The target, a probable nicotinate-nucleotide adenylyltransferase from Chloroflexota: MKIGIFGGSFDPIHLGHIKIAKEAHHQYSLDKVVISPLNLTWEQKSNPKAKPTQRIKMCKLAIEGCNFLEVSSADIERGGVSRSIDTVNDIIAESQEGSLVHLIVGEDSATQIREWKDSGELLSKVKVLVAPRNFTGGKDLNKDFSWIDVDKMDVSSSTIRENIKMEKDWGRFVPPKVFDYIIKNKVYG

The starting design, a 66-residue minibinder: MDFSFLDSDSRFQLEYAIRGLLEIAKERGLDEEEFRRVIERAARESKSAEKVYWALYRWLYRKLRK

The site centers on the target's loop residues D169 to P175 and the short helical turn among them, along with the following helix, which carries P176, F179, D180 and I183. From the binder's first helix, L21 and I24 rest on P176, and R28 forms a salt bridge with D180. From its third helix, Y53 and Y57 lie against R172, W54 against D169, Y57 and L60 against F179, and Y61 and L64 against I183.

All structures and binding changes here are computed predictions, not measurements. Every swap is made in the binder and compared with the parent sequence, meaning the best design so far.

## Trial 1: position 57

Would Y to T at position 57 be a gain or a loss for binding? A predicted loss. In the third helix, Y57 spans the target's G171, R172 and F179. Threonine keeps G171 and F179 but gives up R172, and the binder shifts. The short side chain probably cannot cover what the ring does.

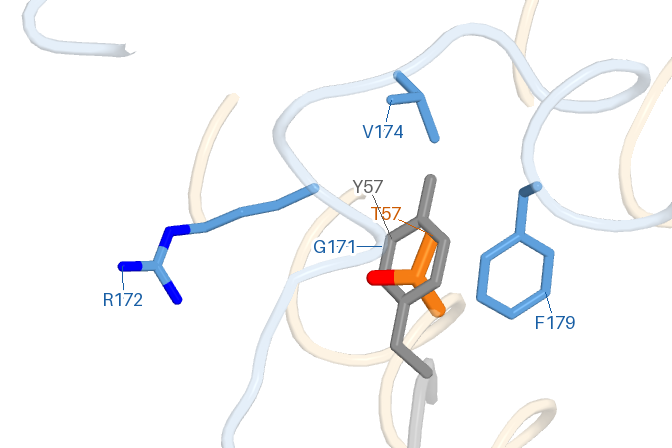
Y to T at position 57 beside the target's G171, R172 and F179, with the old side chain gray, the new one orange and target residues blue. These views use one predicted model apiece and draw its polar contacts as dashes; the description keeps to bonds found in a majority of the models.

## Trial 2: position 60

Is L to A at position 60 likely to improve, impair or maintain binding? It likely improves it. Alanine still touches the target's F179, and the binder's L21 and L64 now reach that ring too, although I24 leaves the target's K177. A smaller side chain seems to let F179 settle among its hydrophobic neighbors. A60 joins the parent sequence.

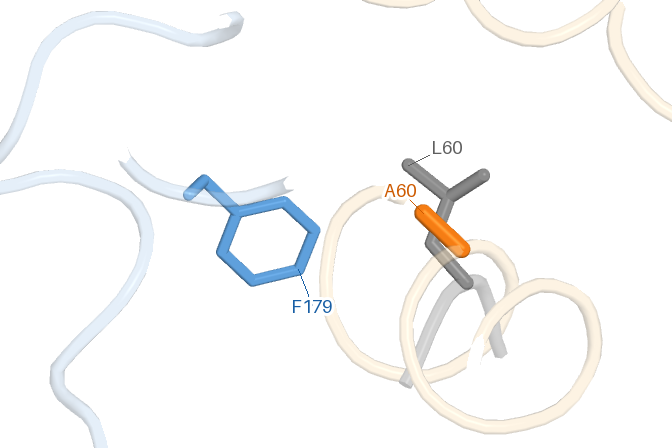
L to A at position 60, next to the target's F179.

## Trial 3: positions 20 and 60

Should you prioritize G to D at position 20 with A to L at position 60? No, predicted binding falls sharply. In the first helix, G20 only grazes the target's P176, whereas aspartate presses a charge against that nonpolar ring. With leucine back at 60, the binder's L21 and L64 lose F179. Both swaps may contribute.

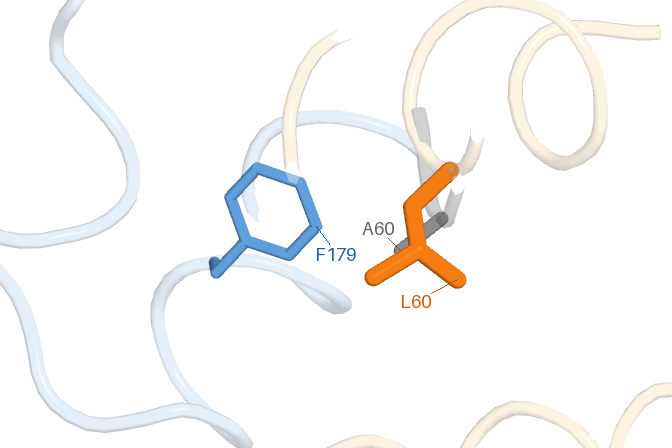
A to L at position 60, next to the target's F179.

## Trial 4: position 61

Would Y to A at position 61 be a gain or a loss? The model predicts a loss. Y61 covers the target's I183, while alanine touches F179 instead. The binder's L64 also loses I183, and L21 loses P176. A methyl group appears too small to sustain the packing at this end of the helix.

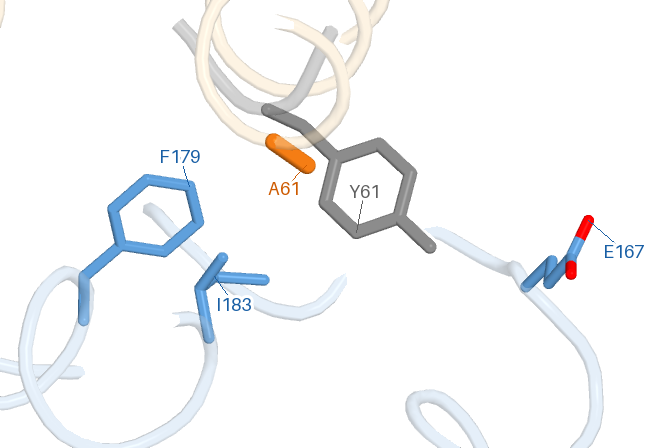
Y to A at position 61, near the target's F179 and I183.

## Trial 5: positions 20 and 21

Are G to K at position 20 and L to I at position 21 likely to improve, impair or maintain binding? They likely impair it severely. Lysine lies against the target's P176, and isoleucine keeps leucine's contacts with P176 and F179, but the binder's L64 comes away from F179 and I183. Added bulk or altered branching could tilt the binder; the trial cannot separate the two.

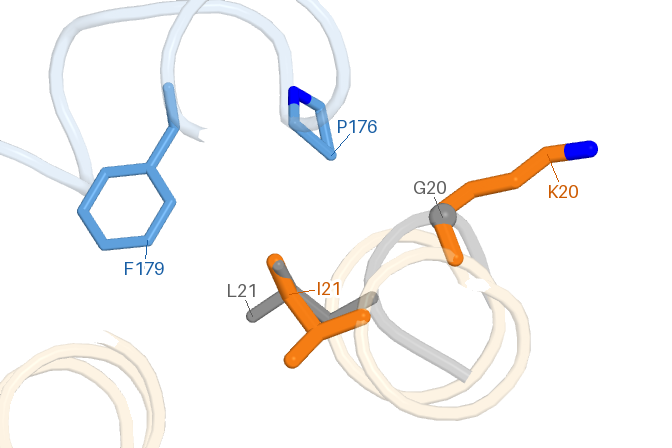
G to K at position 20 and L to I at position 21, with the target's P176 and F179.

## Trial 6: position 57

Does Y to N at position 57 deserve priority? No, binding is expected to fall. Asparagine stays on the target's F179 and hydrogen-bonds to the G171 backbone, but loses R172. The binder's Y61 gains a hydrogen bond to W170, while L21 and L64 shed hydrophobic contacts. The new bonds apparently do not make up for the lost packing.

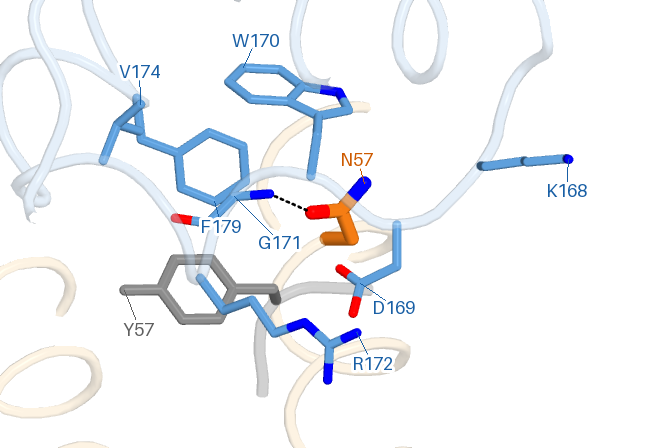
Y to N at position 57, with the target's G171, R172 and F179.

## Trial 7: positions 60 and 61

Would A to K at position 60 with Y to R at position 61 be a gain or a loss? A large predicted loss. The original residues touch the target's F179 and I183, and the variant has no reliable placement on the target. Long, charged side chains are plausibly a poor match for this greasy patch, though neither swap is tested alone.

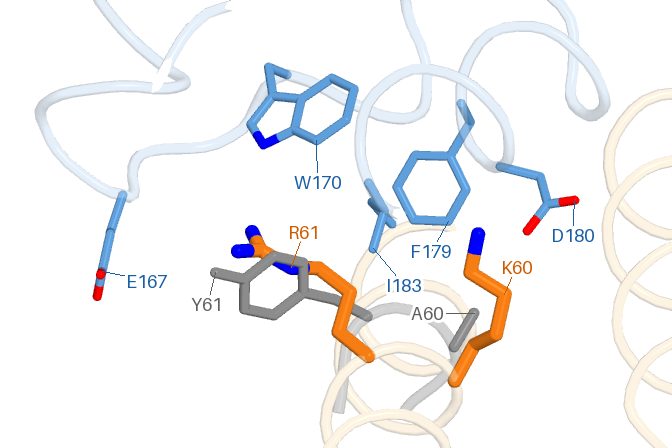
A to K at position 60 and Y to R at position 61, overlaid on the parent's pose near the target's F179 and I183.

## Trial 8: positions 20 and 60

How is binding likely to respond to G to I at position 20 with A to L at position 60? It likely weakens. Isoleucine rests on the target's P176, but the binder's L21 loses F179, and L64 loses both F179 and I183. Restoring L60 could account for the decline by itself. The drop is milder than in trial 3, which differs only at position 20, suggesting that P176 tolerates a nonpolar neighbor better than an acidic one.

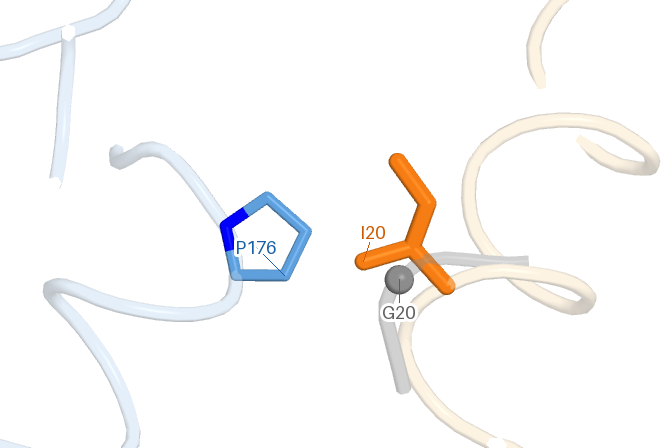
G to I at position 20, beside the target's P176.

## Trial 9: position 21

Should L to E at position 21 be a priority? No, computed binding drops steeply. L21 bridges the target's P176 and F179, and with glutamate the model cannot place the binder with confidence. Burying a carboxylate between these rings would probably cost it its water without supplying a partner.

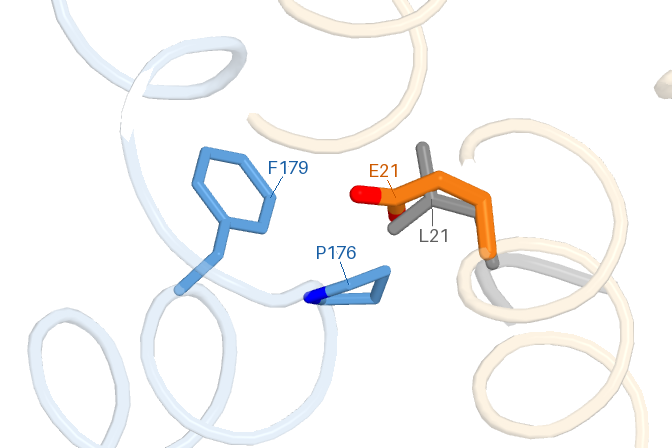
L to E at position 21, overlaid on the parent's pose with the target's P176 and F179.

## Trial 10: position 57

Would Y to E at position 57 be a gain or a loss? A large loss is predicted. Tyrosine's fit against the target's G171, R172 and F179 gives way to an uncertain pose. Although R172 is positive, this spot seems to need a broad packing surface more than an opposite charge.

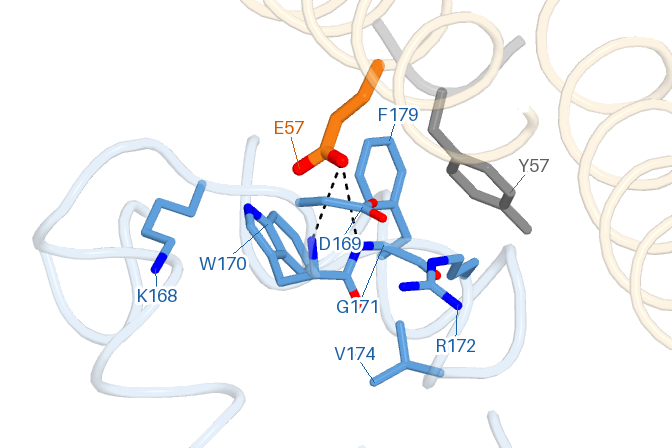
Y to E at position 57, with the target's G171, R172 and F179.

## Trial 11: positions 57 and 64

Are Y to K at position 57 and L to Q at position 64 likely to improve, impair or maintain binding? They likely impair it greatly. Both original residues touch the target's F179, and L64 also meets I183. No dependable pose emerges, perhaps because both swaps bring polar groups to a hydrophobic surface. Their separate effects are unknown.

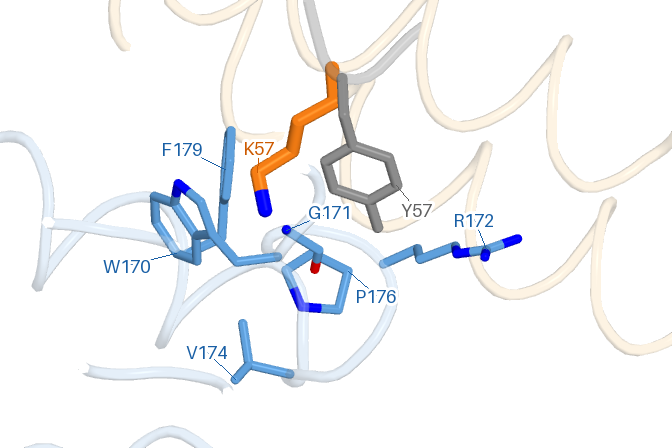
Y to K at position 57, overlaid on the parent's pose near the target's G171, R172 and F179.

## Trial 12: positions 24 and 57

Should you prioritize I to K at position 24 with Y to S at position 57? No, predicted binding falls a long way. In the parent sequence, I24 lies on the target's P176 and D180, and Y57 on G171, R172 and F179. The variant's placement is too uncertain to read contacts from. Since other Y57 replacements also fare poorly, the cost of K24 itself remains unclear.

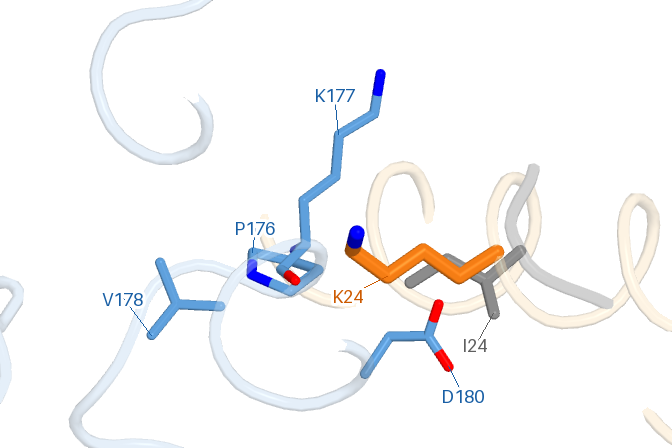
I to K at position 24, overlaid on the parent's pose near the target's P176, K177 and D180.

## Trial 13: positions 50 and 61

Would E to M at position 50 with Y to L at position 61 be a gain or a loss? Neither, by the model's estimate. Methionine removes a negative charge near the target's D169 and leans on R172. Leucine touches F179 where tyrosine touched I183, and the binder's L64 loses F179. The swaps may each be harmless, or they may cancel. The parent sequence stays unchanged.

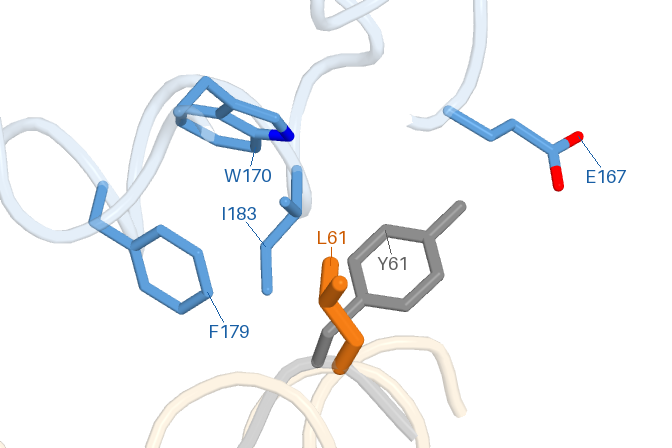
Y to L at position 61, near the target's F179 and I183.

## Trial 14: positions 9 and 54

Are D to K at position 9 and W to N at position 54 likely to improve, impair or maintain binding? They likely improve it. D9, in the first helix, has no lasting contact, while lysine forms a salt bridge with the target's D151 despite the target's K19 nearby. Asparagine keeps tryptophan's contact with D169 and adds a hydrogen bond, and the binder's R58 now pairs with D169 too. Polar partners seem to suit these acidic residues, though the credit cannot be divided. Both swaps enter the parent sequence.

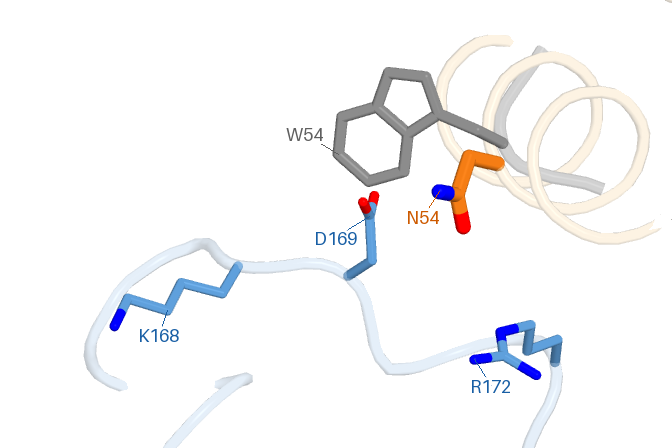
W to N at position 54, with the target's K168, D169 and R172.

## Trial 15: positions 9 and 65

Do K to R at position 9 and R to Y at position 65 deserve priority? No, binding is predicted to fall sharply. Arginine preserves the salt bridge to the target's D151. R65 only brushes E167 and I183, whereas tyrosine hydrogen-bonds to D180 and lies against I183 and K184. Meanwhile the binder's A60 and L64 lose F179, and L64 loses I183. The ring may prop the helix away from the hydrophobic patch, but its effect is not isolated.

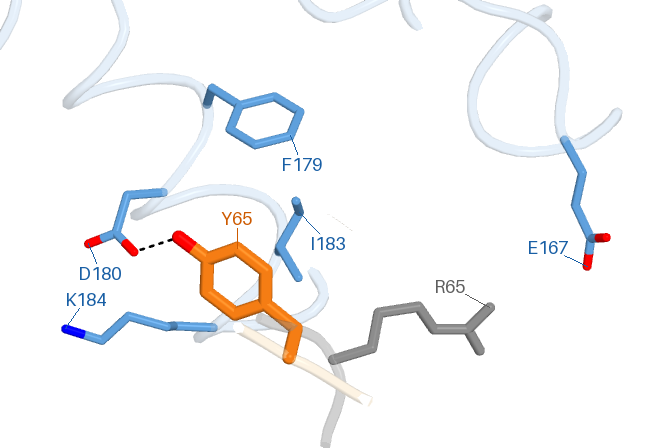
R to Y at position 65, with the target's D180, I183 and K184.

## Trial 16: position 20

Would G to P at position 20 be a gain or a loss? A large computed loss. Proline meets the target's P176 more fully than glycine does, and the binder's F12 and Y16 reach the target's K19 and K22, respectively. These added contacts do not explain the drop. Proline lacks a backbone NH and may distort the first helix.

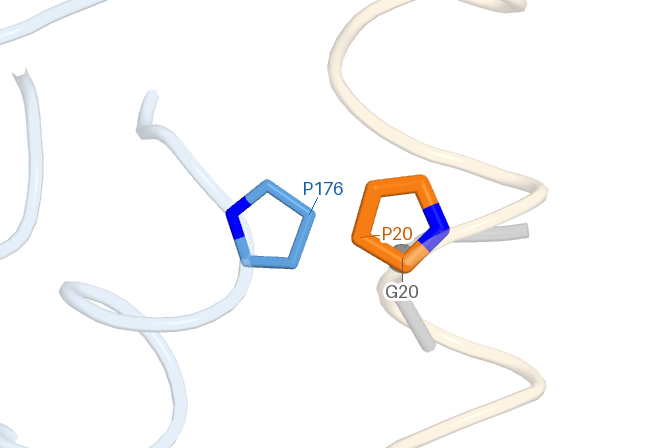
G to P at position 20, beside the target's P176.

## Trial 17: position 53

Is Y to Q at position 53 likely to improve, impair or maintain binding? It likely improves it. Glutamine lies against the target's R172, as tyrosine does. The binder's E50 now touches R172 as well, N54 hydrogen-bonds to it, and Y16 reaches the target's L15. A slimmer, flexible side chain may give its neighbors room to gather around the arginine. Q53 is kept.

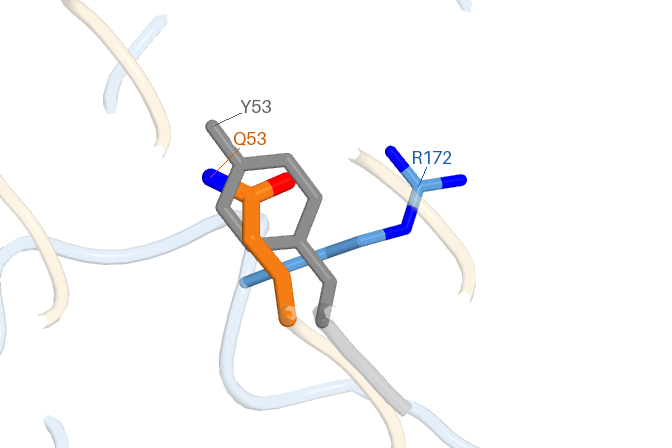
Y to Q at position 53, against the target's R172.

## What the target favors

The best design overall is: MDFSFLDSKSRFQLEYAIRGLLEIAKERGLDEEEFRRVIERAARESKSAEKVQNALYRWAYRKLRK

It carries D to K at position 9, Y to Q at position 53, W to N at position 54 and L to A at position 60. Its modelled interface is confident, and its predicted binding is far better than the starting design's.

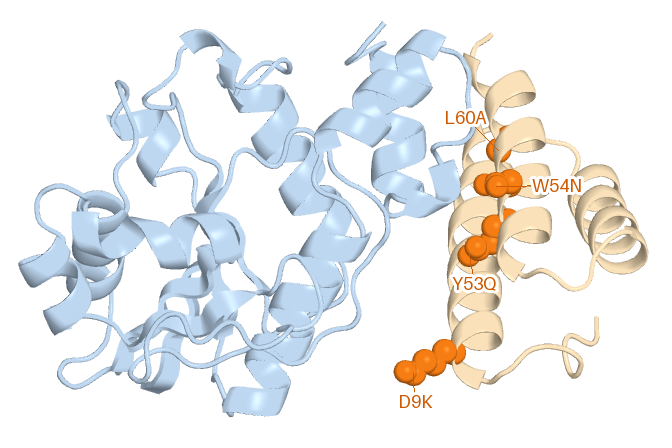
The final complex, with the target pale blue, the binder pale orange and side chains that differ from the start as orange spheres.

The predictions favor a close hydrophobic fit over the target's P176, F179 and I183. On the binder, that means keeping L21, I24 and L64 nonpolar, tyrosine at 57 across G171, R172 and F179, and a small alanine at 60. Position 61 appears to need a sizable hydrophobic side chain: tyrosine serves, and leucine is tolerated alongside M50. No tested variant improves on glycine at 20.

Around this core, the predictions favor polar and charged partners. The binder's E50, Q53 and N54 surround the target's R172, and N54 and R58 engage D169. The binder's K9, E23 and R28 pair with the target's D151, K177 and D180, respectively, though none of these salt bridges is tested alone.

The predictions weigh against charges on the hydrophobic patch, small or charged replacements for Y57, proline at 20, and the pairing of R9 with Y65. Above all, they disfavor new contacts that come at the expense of the packing around the target's F179 and I183.